The target is a KEOPS complex subunit from Methanomassiliicoccales: MQASCLLELDMGSEERARTINRSLEMDNGDHARSWVEGPVLKVDCKAEGLMSLLRTIEDLMACLKVAEEITDVED

The starting design was a 92-residue minibinder: SNNRAAGTFSVEKLSGGELRLILTIPKALFSARNVTELLRLAGPFAAKPGDMVTIRVKDTDEEVTEEELEEASREFLAQARREFAELRKQLQ

The site had two parts. The binder's third strand paired with a target strand through backbone hydrogen bonds to Leu6, Glu8 and Asp10, while its first helix and the preceding loop lay against a helical surface bearing target Leu54, Glu58 and Met61. All structures and effects on binding here were computed, not measured.

## Step 1: Thr54

In silico, methionine in place of the binder's Thr54 gave affinity on par with the parent, the best design so far. This third-strand threonine touched target Leu6 and Glu8. Methionine kept only Leu6, suggesting the other contact was dispensable.

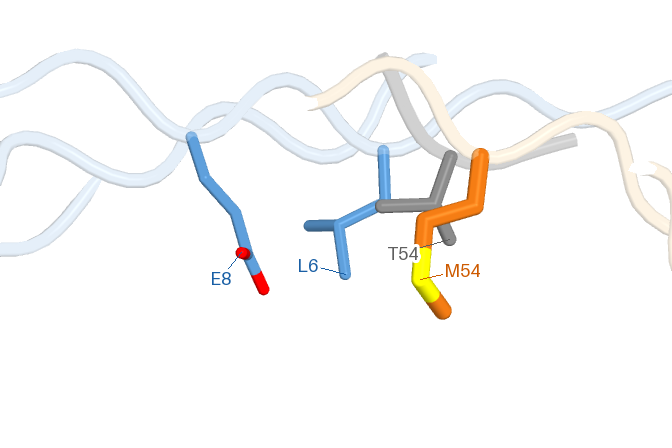
Methionine (orange) in place of Thr54 (gray), with target Leu6 and Glu8 (blue). These views use one predicted model apiece and draw its polar contacts as dashes; the discussion ignores those that don't recur across predictions.

## Step 2: Leu39

The model suggested that threonine in place of Leu39 lowered affinity. From the first helix, leucine had rested against target Leu54. The variant could not be placed reliably, but a shorter, more polar side chain probably covered that hydrophobic surface poorly.

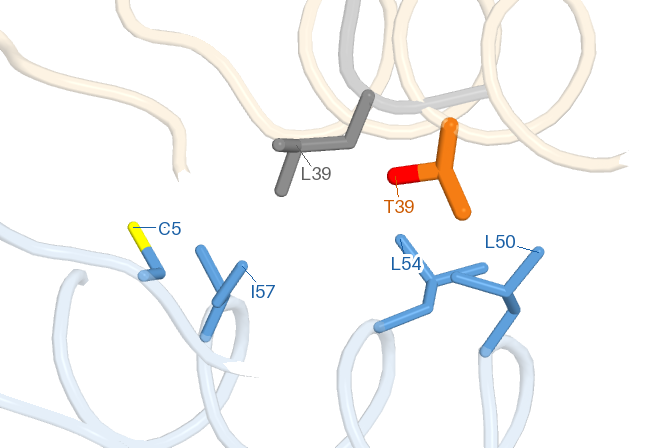
Threonine in place of Leu39, with target Cys5, Leu50, Leu54 and Ile57.

## Step 3: Val35

Carrying histidine in place of Val35, the binder was predicted to attach less firmly. This first-helix valine had met target Met61. The new pose was uncertain; a larger, polar ring may have suited that greasy spot badly.

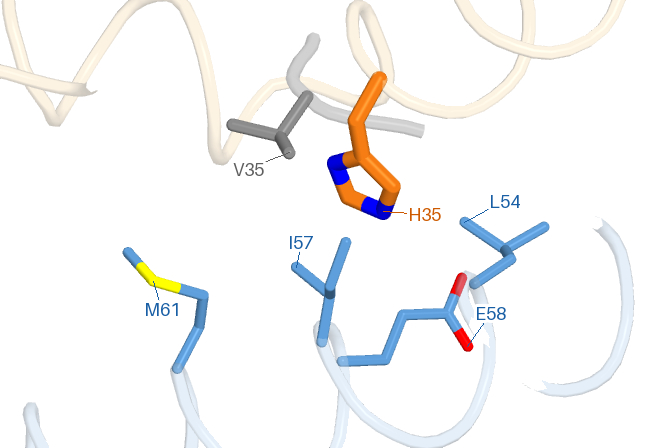
Histidine in place of Val35, with target Ile57 and Met61.

## Step 4: Arg20

With glutamine in place of Arg20, the computed verdict was unchanged binding. Neither side chain made lasting contact with the target from this second-strand position.

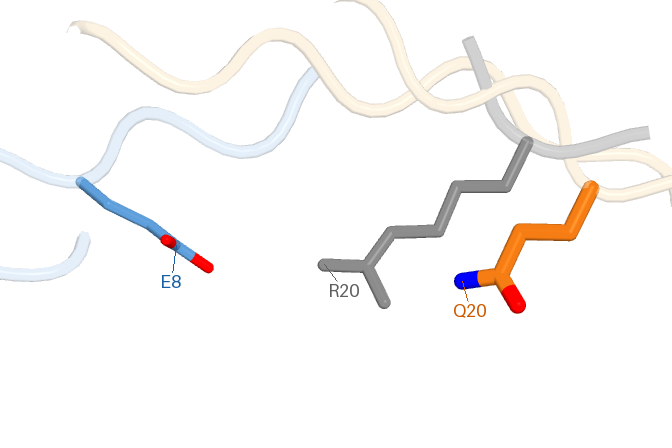
Glutamine in place of Arg20, with target Glu8.

## Step 5: Arg40

Putting leucine in place of Arg40 left the modelled grip unchanged. Arginine, on the first helix, only grazed target Leu50 and Leu54. Leucine settled against Leu54, without evident benefit.

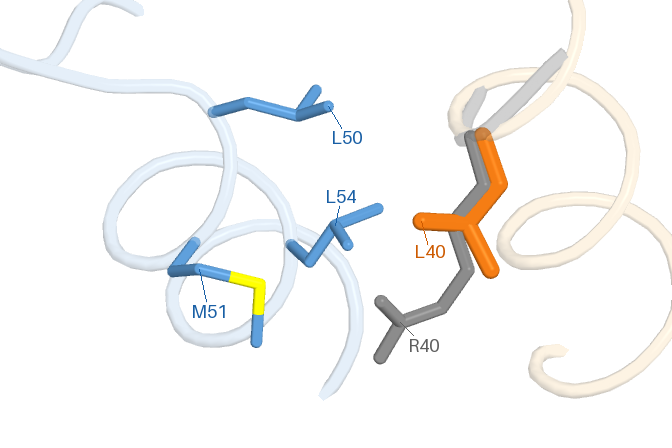
Leucine in place of Arg40, with target Leu50, Met51 and Leu54.

## Step 6: Thr8

With serine in place of the binder's Thr8, computed affinity matched the parent's. Neither residue engaged the target from the first strand, so the lost methyl group apparently mattered little.

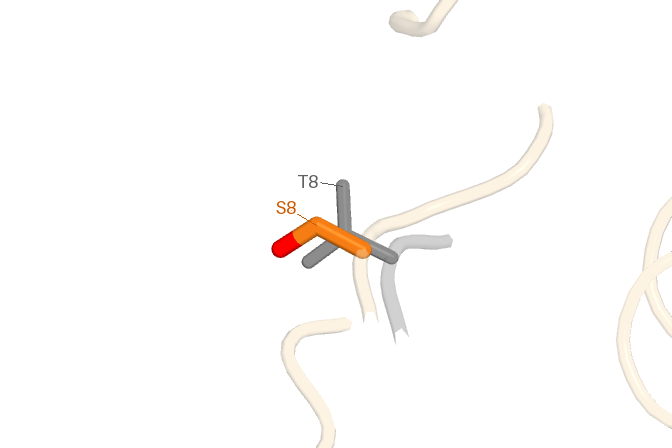
Serine in place of Thr8, with no target residue near enough to draw.

## Step 7: Arg20

The model suggested that lysine in place of Arg20 left affinity where it was. Like glutamine, lysine found no consistent partner on the target, and keeping the charge seemed immaterial.

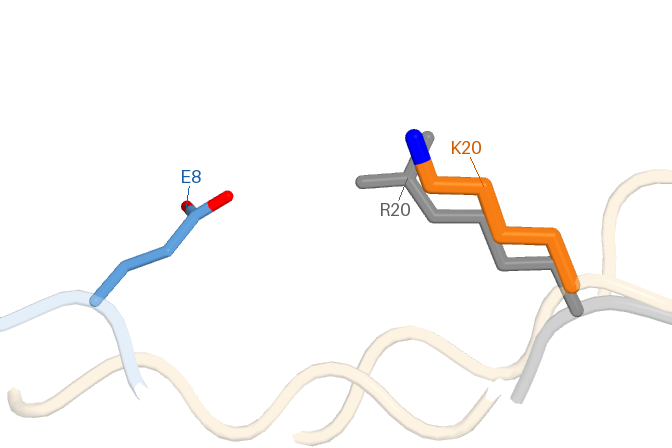
Lysine in place of Arg20, with target Glu8.

## Step 8: Ile55

With proline in place of Ile55, the binder was expected to hold less firmly. This third-strand isoleucine had nestled against target Cys5 and Leu7 while its backbone hydrogen-bonded to Leu6 and Glu8. No dependable pose emerged, but proline lacks an amide hydrogen and probably disrupted the strand pairing.

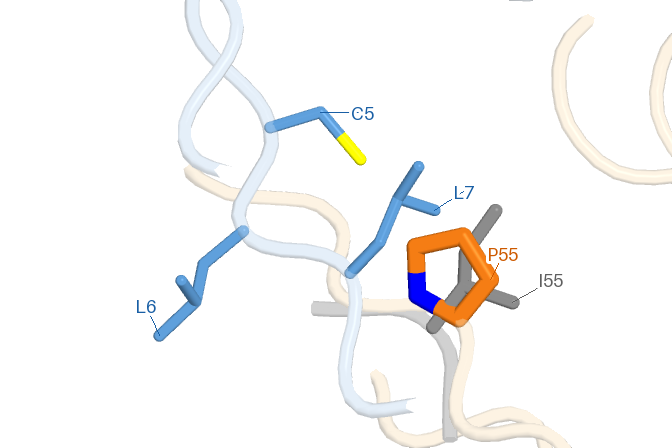
Proline in place of Ile55, with target Cys5, Leu6 and Leu7.

## Step 9: Ile55

For tryptophan in place of Ile55, the prediction was impaired binding. The complex was poorly defined. Tryptophan can make the backbone bonds, so the likelier problem was fitting its bulk against target Cys5 and Leu7.

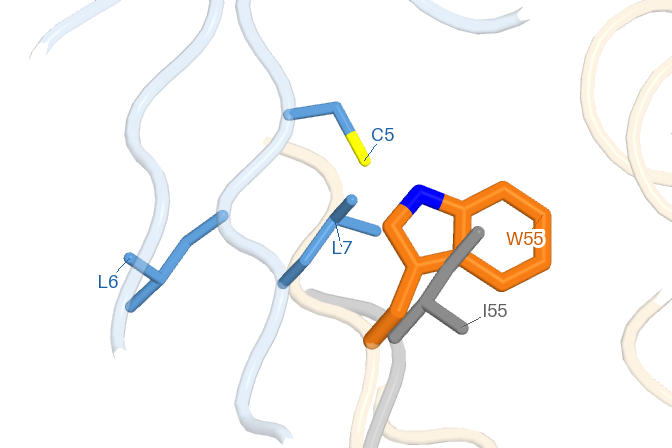
Tryptophan in place of Ile55, overlaid on the parent's pose, with target Cys5, Leu6 and Leu7.

## Step 10: Phe30

Isoleucine in place of Phe30 loosened the predicted grip. From its loop, phenylalanine had touched target Leu9 and Met61, bridging both parts of the site. The variant's placement was unclear, but isoleucine may have been too short to span them.

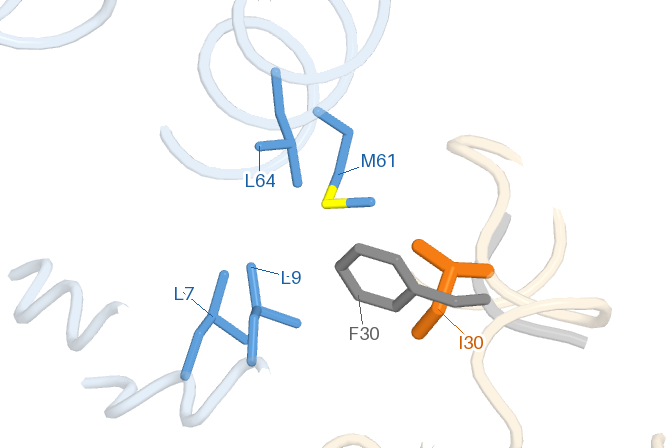
Isoleucine in place of Phe30, with target Leu7, Leu9, Met61 and Leu64.

## Step 11: Leu39

In silico, affinity declined with aspartate in place of Leu39, and no trustworthy pose remained. Burying a charge against target Leu54 would be costly. Together with threonine, this pointed to a need for a hydrophobic side chain.

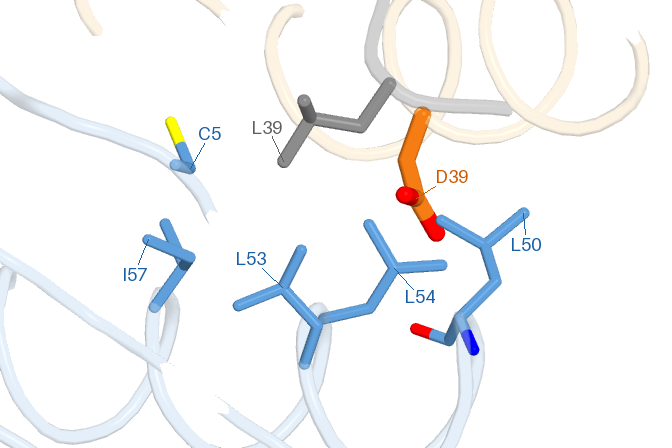
Aspartate in place of Leu39, overlaid on the parent's pose, with target Cys5, Leu54 and Ile57.

## Step 12: Val53

The model put affinity about level for leucine in place of Val53. Both made the same third-strand backbone hydrogen bond to target Leu6, and leucine's extra carbon added no packing.

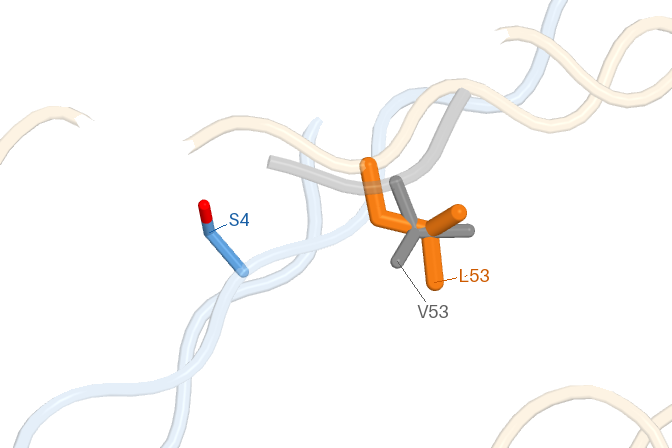
Leucine in place of Val53, with target Ser4.

## Step 13: Ile55

Carrying tyrosine in place of Ile55, the binder was predicted to attach more weakly. Its contacts could not be assigned, but as with tryptophan, the ring probably fitted badly where isoleucine had met target Cys5 and Leu7.

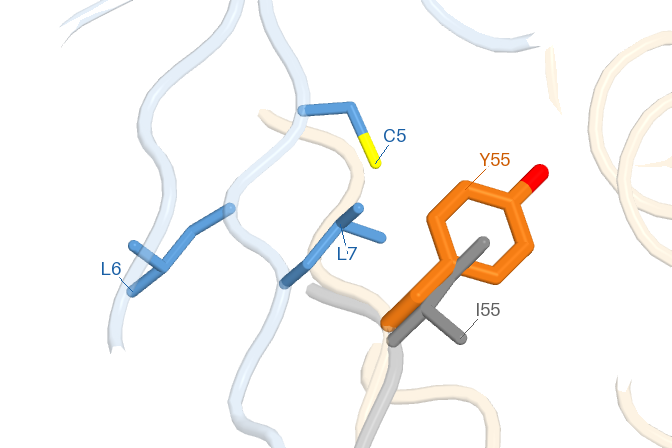
Tyrosine in place of Ile55, overlaid on the parent's pose, with target Cys5, Leu6 and Leu7.

## Step 14: Val53

With isoleucine in place of Val53, the computed verdict was improved binding, and this variant became the parent. The backbone bond to target Leu6 persisted, and the side chain now reached Cys5. Unlike leucine, isoleucine adds length while keeping valine's strand-favoring beta branch, which may explain the difference.

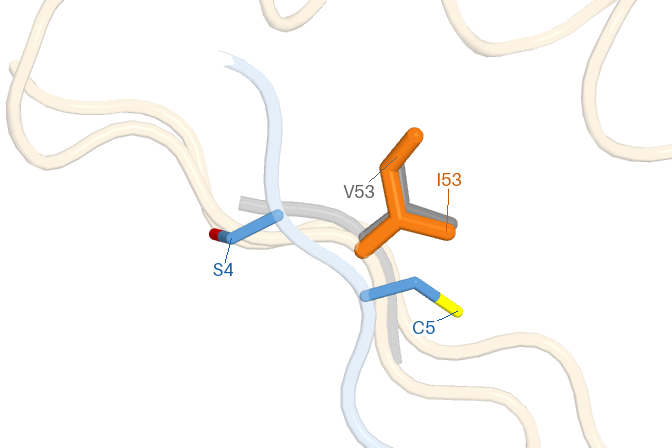
Isoleucine in place of Val53, with target Ser4 and Cys5.

## Step 15: Ile55

Putting serine in place of Ile55 greatly loosened the new parent's modelled grip and left the pose in doubt. Small, polar serine presumably gave up the packing against target Cys5 and Leu7. Alongside proline and the aromatics, it suggested that size, hydrophobicity and backbone geometry all mattered here.

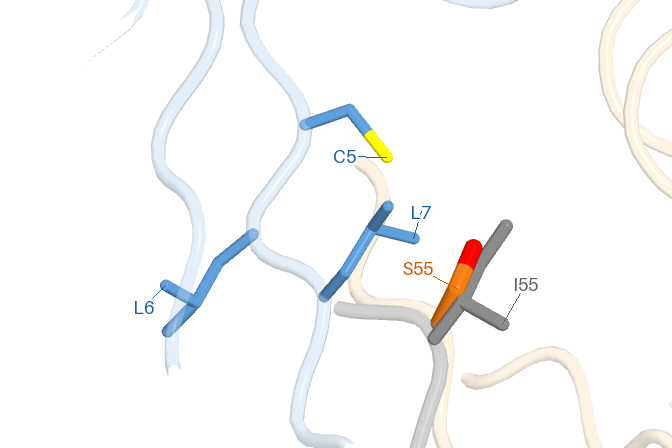
Serine in place of Ile55, with target Cys5, Leu6 and Leu7.

## Step 16: Asp59

Computed affinity improved with asparagine in place of Asp59, and the change was kept. This third-strand aspartate had lain against target Asp10, bringing negative charges together. Asparagine preserved the contact without the charge, probably relieving repulsion. Elsewhere, binder Ala32 lost touch with target Met61.

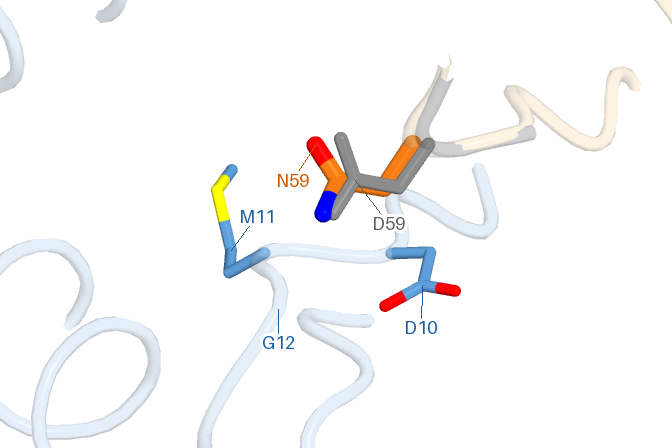
Asparagine in place of Asp59, with target Asp10, Met11 and Gly12.

## Step 17: Asn59

The model suggested that phenylalanine in place of Asn59 left affinity far higher, and this too was carried forward. Yet the ring only brushed target Asp10, where asparagine had packed. On the binder's helix, Ala32 regained target Met61, and both Ala32 and Thr36 gained packing against target Glu58, while binder Thr54 lost target Leu6. The helix may have seated better, but the ring's own contacts did not explain so large a gain.

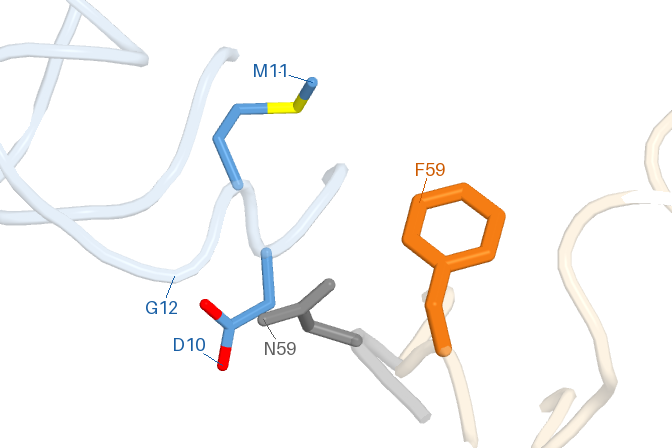
Phenylalanine in place of Asn59, with target Asp10, Met11 and Gly12.

## Step 18: Met52

With glutamine in place of Met52, the binder was expected to hold about as firmly, so the parent stayed. Glutamine kept this third-strand position's contact with target Leu6 and added packing and a hydrogen bond to Ser4. That bond may merely have replaced one to water.

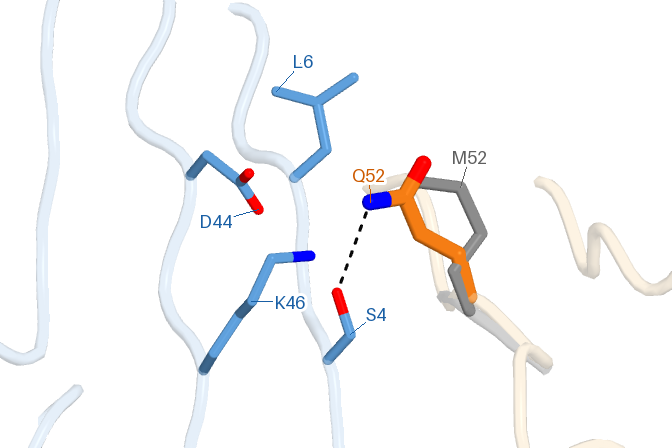
Glutamine in place of Met52, with target Ser4 and Leu6.

## Step 19: Arg40

For methionine in place of Arg40, the prediction was no change in binding. In this parent, arginine already leaned on target Leu54, and methionine did likewise. As with leucine, a more hydrophobic side chain offered no advantage.

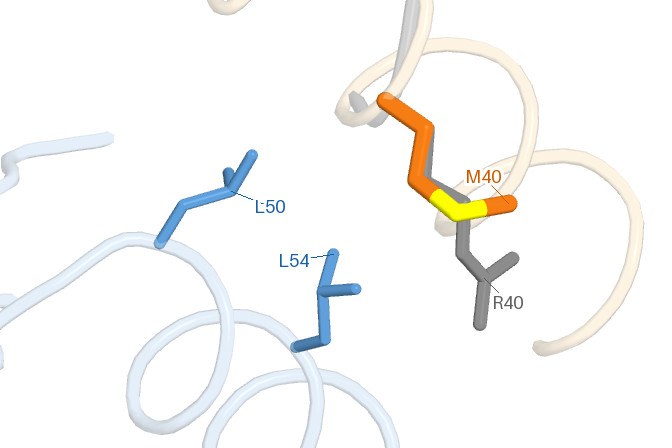
Methionine in place of Arg40, with target Leu50 and Leu54.

## The resulting design

The best design came from step 17 and was predicted to bind far better than the start. It carried isoleucine in place of Val53 and phenylalanine in place of Asp59: SNNRAAGTFSVEKLSGGELRLILTIPKALFSARNVTELLRLAGPFAAKPGDMITIRVKFTDEEVTEEELEEASREFLAQARREFAELRKQLQ

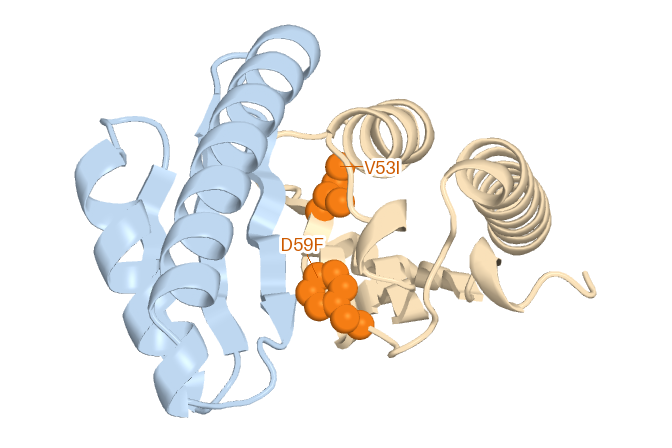
The final complex, with the target pale blue, the binder pale orange and the changed side chains, Ile53 and Phe59, as orange spheres.

## What this target wants

The predictions favored a paired strand backed by closely fitted hydrophobic side chains. In the confidently modelled final complex, binder Ile53, Ile55 and Val57 made backbone bonds along target Ser4, Leu6, Glu8 and Asp10. Salt bridges from binder Arg56 to target Glu8 and from binder Lys27 to target Glu68 were also present, though never tested.

On the binder's strand, the model preferred a medium-sized, beta-branched hydrophobe, isoleucine, at both 55 and 53, although Ile53's contact with target Cys5 was absent from the final complex. At 59, beside target Asp10, it preferred an uncharged residue, with phenylalanine the best of those tried. Against the target's helical surface, it favored aromatic Phe30, compact Val35 and aliphatic Leu39. Binder positions 8, 20, 40, 52 and 54 were indifferent to the changes made.

The predictions argued against proline, aromatic rings or a small polar residue at 55, polar or charged residues at 39, histidine at 35, trading the ring at 30 for isoleucine, and a negative charge at 59.